# Tuning a minibinder against YoeB, swap by swap

The starting design was a 65-residue helical minibinder, modelled with its third and fourth helices against the putative bacterial mRNA interferase YoeB. All structures and outcomes here are model predictions, with no experimental test behind them.

Target sequence: MTNSHKWTRIAWSDYQYWCYRSRKTQIFINQLIKNAEKTPTNGLGKPEKLVGSLTGLWSRKIDTTNRLIYAVKEGHLIIISCRYHLKPRVSFMSPPRFRN

Starting binder: MDERVFERVYRELGDEESREEFRRAFREARDASGDPFRIVEFLRERLGLRELALFIYFAEVEEER

Predicted starting complex, target first:
């Protein structure tokens, strides 16, 4: 049973973004983490294994565009990131021309 | 520069196509910045979630200096 978690610097930066942008999302991220501590591979947010190798990385859904990514370690979780998910690759095609 | 992180992610990727994508994206990110946070920002736009998560994991969890 996992009962604590640690943050990568990138994950902490993502979390601070949510603290300023959306309290509702921050609260849900807290719920996802709490649930993952009790049951690392099952529960809230449709947990999916990202990497089936020795690394043991998992994904839970925050919303349509954001995922909570974490590693399951002995006795704790490591929060890898909690903002963004898959983005289209930049290609040789013309980039979007949006300003600001 | 995090060449050791590159090698670990590269080994963890199981197929040549994913490895080639990662190699190209990492080379571009390295040329653009030596700062790991900026490298991650660059990679977020180029890599799938799996590859990005592996990079962050090895850069911050396994390769702490």
């Amino acid at each position: 049973m996992t009962n604590s978690h640690k943050w990568t610097r990138i994950a902490w930066s993502d979390y601070q973004y949510w603290c300023y942008r959306s309290r509702k999302t921050q609260i849900f991220i807290n719920q996802l983490i709490k649930n993952a501590e009790k049951t690392p591979t099952n529960g809230l947010g449709k947990p999916e294994k990202l990497v089936g190798s020795l690394t043991g990385l998992w994904s839970r859904k925050i919303d349509t565009t954001n995922r909570l990514i974490y590693a399951v370690k002995e006795g704790h979780l490591i929060i890898i990131s909690c903002r963004y998910h898959l983005k289209p690759r930049v290609s040789f095609m013309s980039p979007p021309r949006f300003r600001n | 520069m995090d060449e050791r992180v590159f090698e670990r992610v590269y080994r963890e990727l199981g197929d040549e196509e994913s490895r080639e994508e990662f190699r190209r994206a990492f080379r571009e990110a390295r040329d653009a910045s030596g700062d790991p946070f900026r490298i991650v920002e660059f990679l977020r736009e180029r890599l799938g979630l799996r590859e990005l998560a592996l990079f962050i994991y090895f850069a911050e969890v396994e390769e702490e200096r």

On binder helix 3, F37 and V40 rested against target I10, while R44 formed a salt bridge with target D14. Helix 4 laid L49, L54, I56 and Y57 over a largely hydrophobic patch that included the target's strand residues L57, I69 and I80. Further along, binder E60 hydrogen-bonded to the backbone of target R9 and I10.

## 1. Positions 44 and 58

Swapping R to V at position 44 and F to H at position 58 scored far below the start. The model could not place this design reliably. Valine cannot replace arginine's salt bridge to target D14, which seemed the likelier problem, since binder F58 had only grazed target T55.

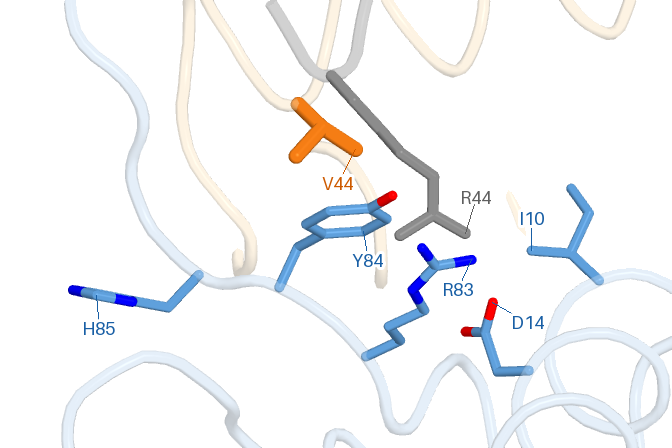
R to V at position 44, overlaid on the earlier pose, with the old side chain gray, the new one orange and target residues including D14, R83 and Y84 blue. The close-ups each come from a single predicted structure, whose polar contacts are dashed; the description keeps to bonds found in a majority of the models.

## 2. Positions 44 and 49

R to Y at position 44 with L to P at position 49 was predicted to be strongly deleterious. No dependable binding geometry emerged. Tyrosine removed the positive charge, and proline may have disturbed helix 4 where leucine had met target L50, R67, I69 and H85.

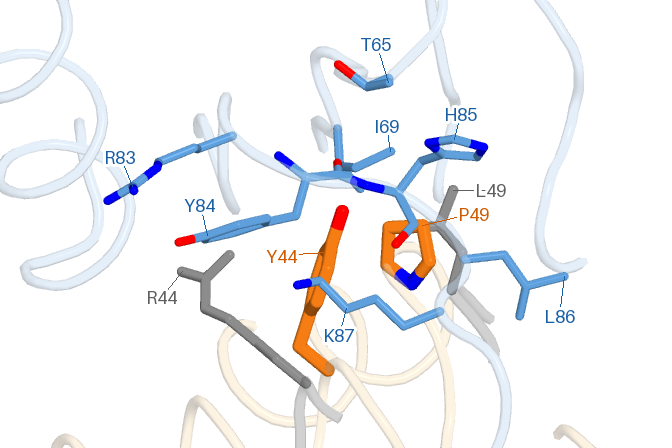
R to Y at position 44 and L to P at position 49, overlaid on the earlier pose near target I69, Y84 and H85.

## 3. Positions 46 and 54

A design with R to A at position 46 and L to R at position 54 scored far below the start. Its placement was uncertain. Binder R46 had touched target V90, and binder L54 had lain against target V51 and L57, hydrophobic neighbours that probably suited a charge poorly.

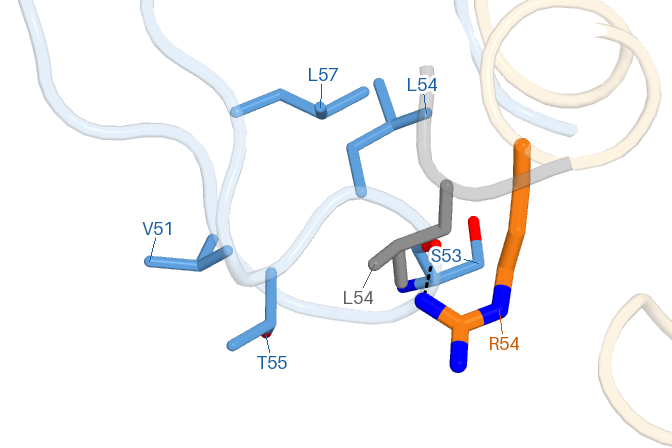
L to R at position 54, beside target V51, T55 and L57.

## 4. Positions 46 and 60

R to W at position 46 and E to Q at position 60 were together predicted to be highly deleterious. The swaps added bulk near target V90 and removed a negative charge near target R9, but without a trustworthy complex the cause stayed open.

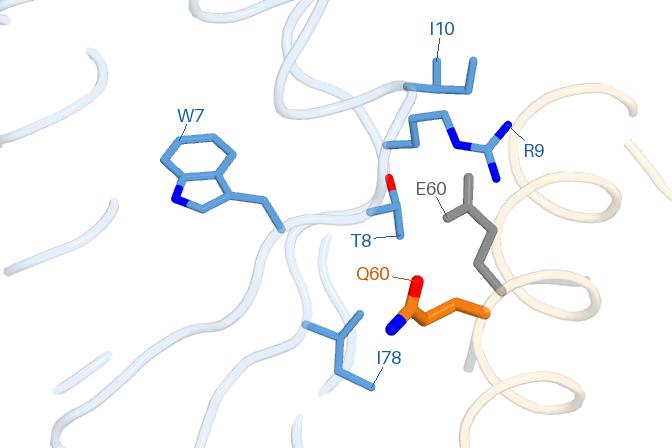
E to Q at position 60, beside target T8, R9 and I10.

## 5. Positions 44 and 53

With R to E at position 44 and A to L at position 53, the design scored far below the start. Its contacts could not be assigned. Glutamate plausibly repelled target D14, and leucine may have crowded the space among target L50, L57, I69 and I80.

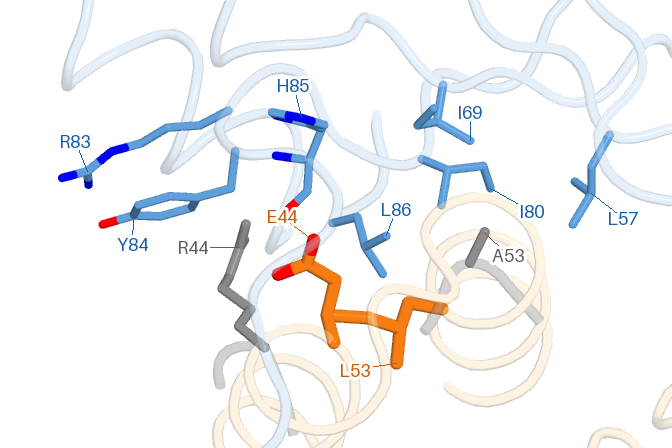
R to E at position 44 and A to L at position 53, overlaid on the earlier pose near target L57, I69 and Y84.

## 6. Positions 53 and 56

Pairing A to L at position 53 with I to V at position 56 was predicted to be deleterious. The docking was again uncertain. Leucine may have been too large, or valine too short to preserve isoleucine's fit against target T8, I10 and I80.

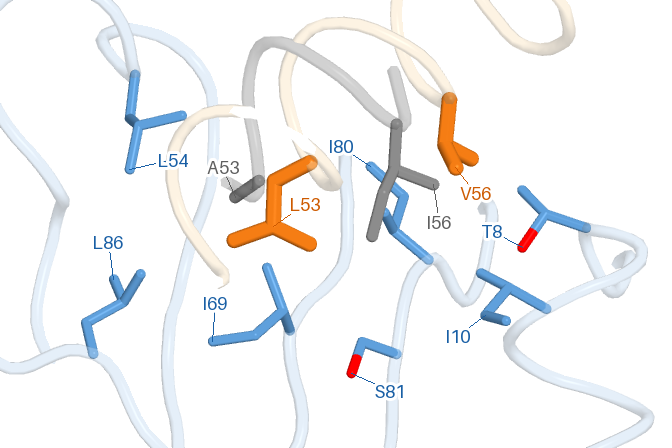
A to L at position 53 and I to V at position 56, with target T8, I10, I69 and I80.

## 7. Positions 37 and 45

F to R at position 37 plus E to G at position 45 was predicted to be neutral. Binder R37 only brushed target I10, and G45 gave up glancing contacts with target P88, R89 and V90. Binder F58 settled against target T55, perhaps compensating. The start remained the best design so far.

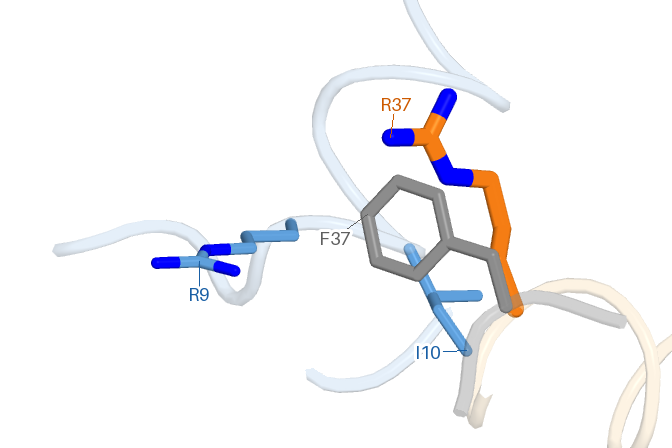
F to R at position 37, beside target R9 and I10.

## 8. Positions 44 and 45

The combination of R to V at position 44 and E to M at position 45 scored far below the start. Like every design lacking R44, it had no reliable placement. That pattern suggested the arginine mattered, although it was never swapped alone.

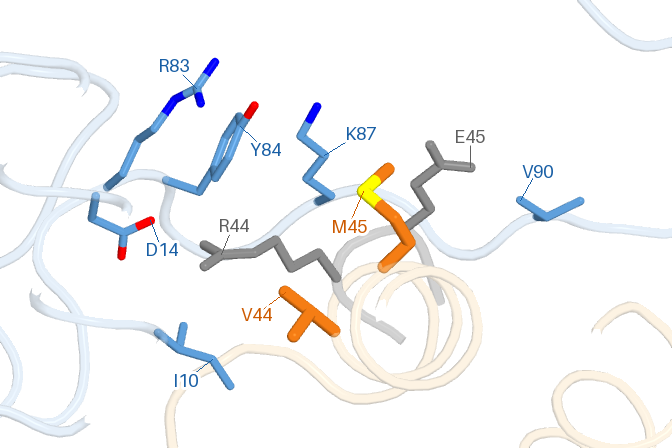
R to V at position 44 and E to M at position 45, overlaid on the earlier pose near target D14, Y84 and V90.

## 9. Positions 20 and 60

E to R at position 20 with E to H at position 60 scored far above the start, becoming the best design so far. Position 20 had no lasting target contact before or after. Histidine traded glutamate's backbone hydrogen bonds for a seat against target T8 and I78. The binder shifted, and its E63 gained a salt bridge with target R9. This arrangement apparently outweighed several losses, including binder R44's hydrogen bond to the target R83 backbone, though neither swap could take sole credit.

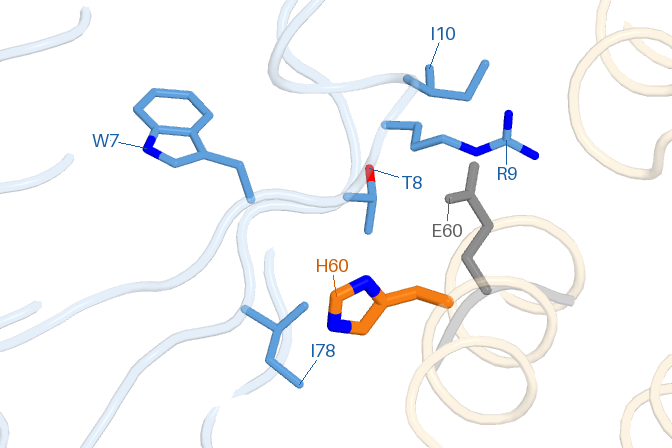
E to H at position 60, with target T8, R9 and I78.

## 10. Positions 37 and 60

On that new background, F to A at position 37 and H to M at position 60 were predicted to be strongly deleterious. The model found no convincing arrangement. Binder F37 had covered target R9 and I10, and H60 had met target T8 and I78, so the pair may have loosened adjoining contacts.

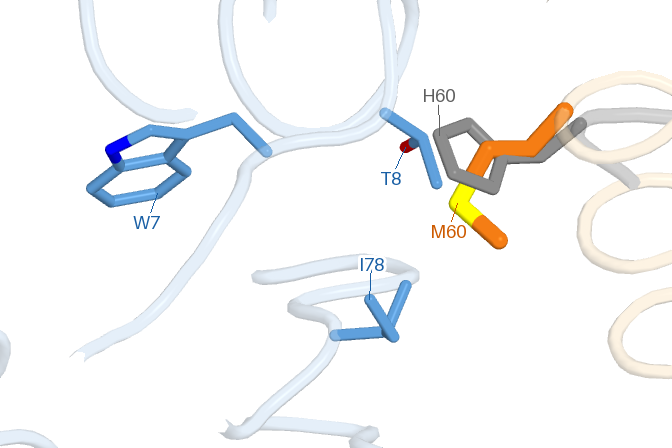
H to M at position 60, near target W7, T8 and I78.

## 11. Positions 21 and 40

Swapping E to R at position 21 and V to E at position 40 scored far below the best design so far. Position 21 stayed clear of the target. Binder E40 kept touching target I10 and gained a salt bridge to target R9, but the binder moved and its F37 lost target I10. A charge beside that hydrophobic side chain may have cost more than the bridge returned.

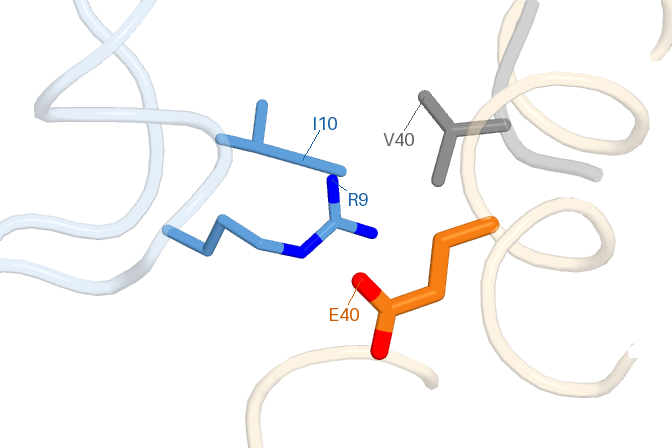
V to E at position 40, beside target R9 and I10.

## 12. Positions 45 and 49

E to N at position 45 with L to F at position 49 was predicted to be deleterious. Asparagine lost a faint contact with target R89. Phenylalanine kept target I69 and L86 but exchanged L50 for H85. Its bulk possibly drove the accompanying shift, in which binder E12 lost its hydrogen bond to target S53.

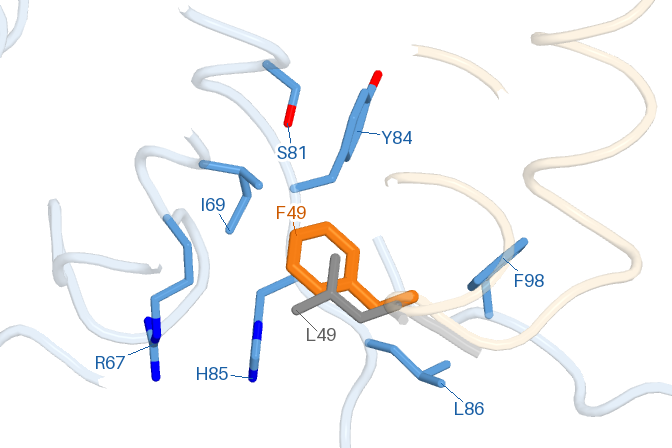
L to F at position 49, among target I69, H85 and L86.

## 13. Positions 48 and 59

G to A at position 48 and A to L at position 59 were predicted to be beneficial, and both were carried forward. Binder A48, in a loop, now lightly touched target L86, while position 59 remained off the interface. Binder F37 also picked up target S13. Replacing glycine may have steadied the loop, but the contacts explained little.

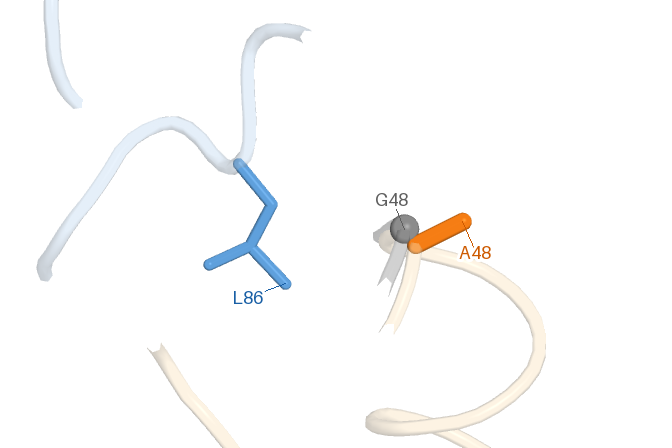
G to A at position 48, beside target L86.

## 14. Positions 37 and 50

The design carrying F to I at position 37 and R to E at position 50 scored below the best design so far. Isoleucine kept target I10 but lost S13. Glutamate left target L50, touched V51 and G52, and hydrogen-bonded to the S53 backbone. As the binder shifted, its E12 lost target S53 and its L54 lost target V51, which perhaps outweighed the new bond.

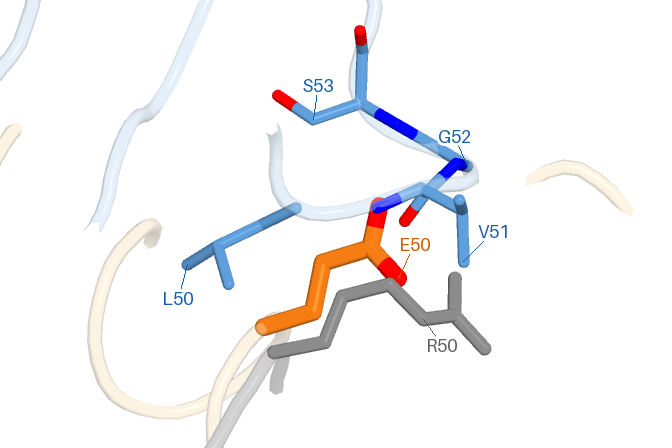
R to E at position 50, along target L50, V51, G52 and S53.

## 15. Positions 49 and 50

L to M at position 49 plus R to N at position 50 was predicted to be deleterious. Methionine met target I69 and H85 but gave up L50 and L86, while asparagine hydrogen-bonded to the target V51 backbone. The repositioned binder gained backbone hydrogen bonds through E12, yet its L54 again left target V51. Added polar contacts seemingly did not repay the lost packing.

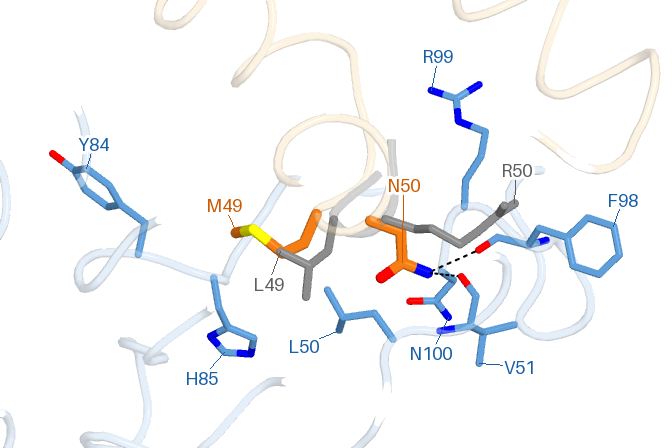
L to M at position 49 and R to N at position 50, near target L50, V51 and H85.

## 16. Positions 49 and 52

With L to I at position 49 and L to V at position 52, the design scored above the best design so far and replaced it. Isoleucine nestled against target R67 and I69, where leucine had met L50, I69 and L86. Its branching may have fitted better, although position 52, outside the interface, could have contributed indirectly.

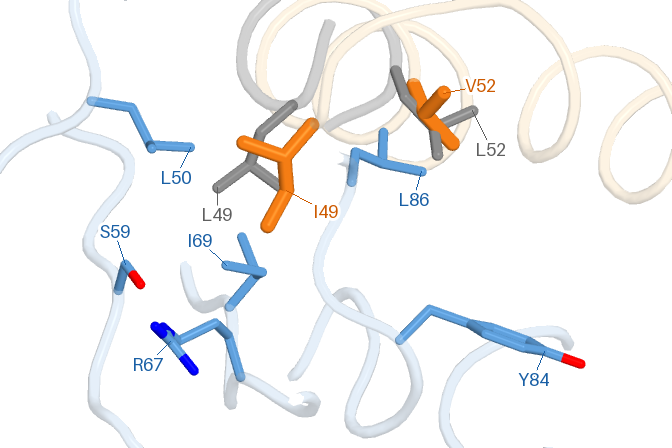
L to I at position 49 and L to V at position 52, with target L50, R67, I69 and L86.

## 17. Positions 49 and 54

I to A at position 49 with L to I at position 54 was predicted to be deleterious. Alanine only skimmed target I69 and H85, and isoleucine made looser contact with target L57 than leucine had. Binder A53 closed onto target I69, apparently without making up the difference.

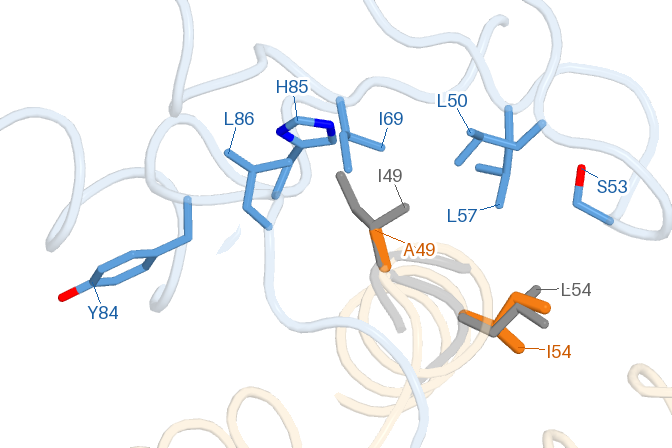
I to A at position 49 and L to I at position 54, near target L57, I69 and H85.

## The final design and what YoeB wants

Design 16 was the overall best, scoring far above the start with a confidently predicted interface. It carried R20, A48, I49, V52, L59 and H60, and its unchanged E21 formed a salt bridge with target R89.

Final binder: MDERVFERVYRELGDEESRREFRRAFREARDASGDPFRIVEFLRERLAIREVALFIYFLHVEEER

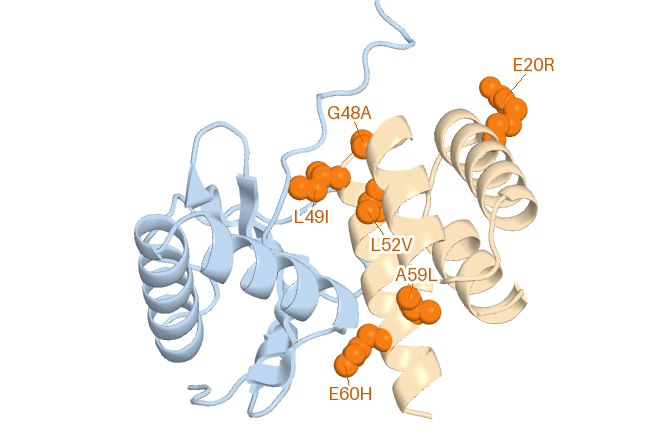
The final complex, with the target pale blue, the binder pale orange and side chains that differ from the start as orange spheres.

The predictions favored a close hydrophobic fit along binder helix 4: isoleucine at 49 against target R67 and I69, leucine at 54 against target L57, and I56 and Y57 over target I80, with the tyrosine hydrogen-bonding to target K73. On helix 3, they favored arginine at 44 facing target D14 and nonpolar V40 against target I10, while position 37 tolerated arginine in one pairing. The preferred arrangement also put histidine at 60 against target T8 and I78, with binder E63 bridging to target R9.

They disfavored replacing R44, introducing charge at 40 or 54, leucine at 53, glutamate or asparagine at 50, glutamine or methionine at 60, and proline, alanine, phenylalanine or methionine at 49. Because every swap came with a partner, these single-position preferences remain inferences.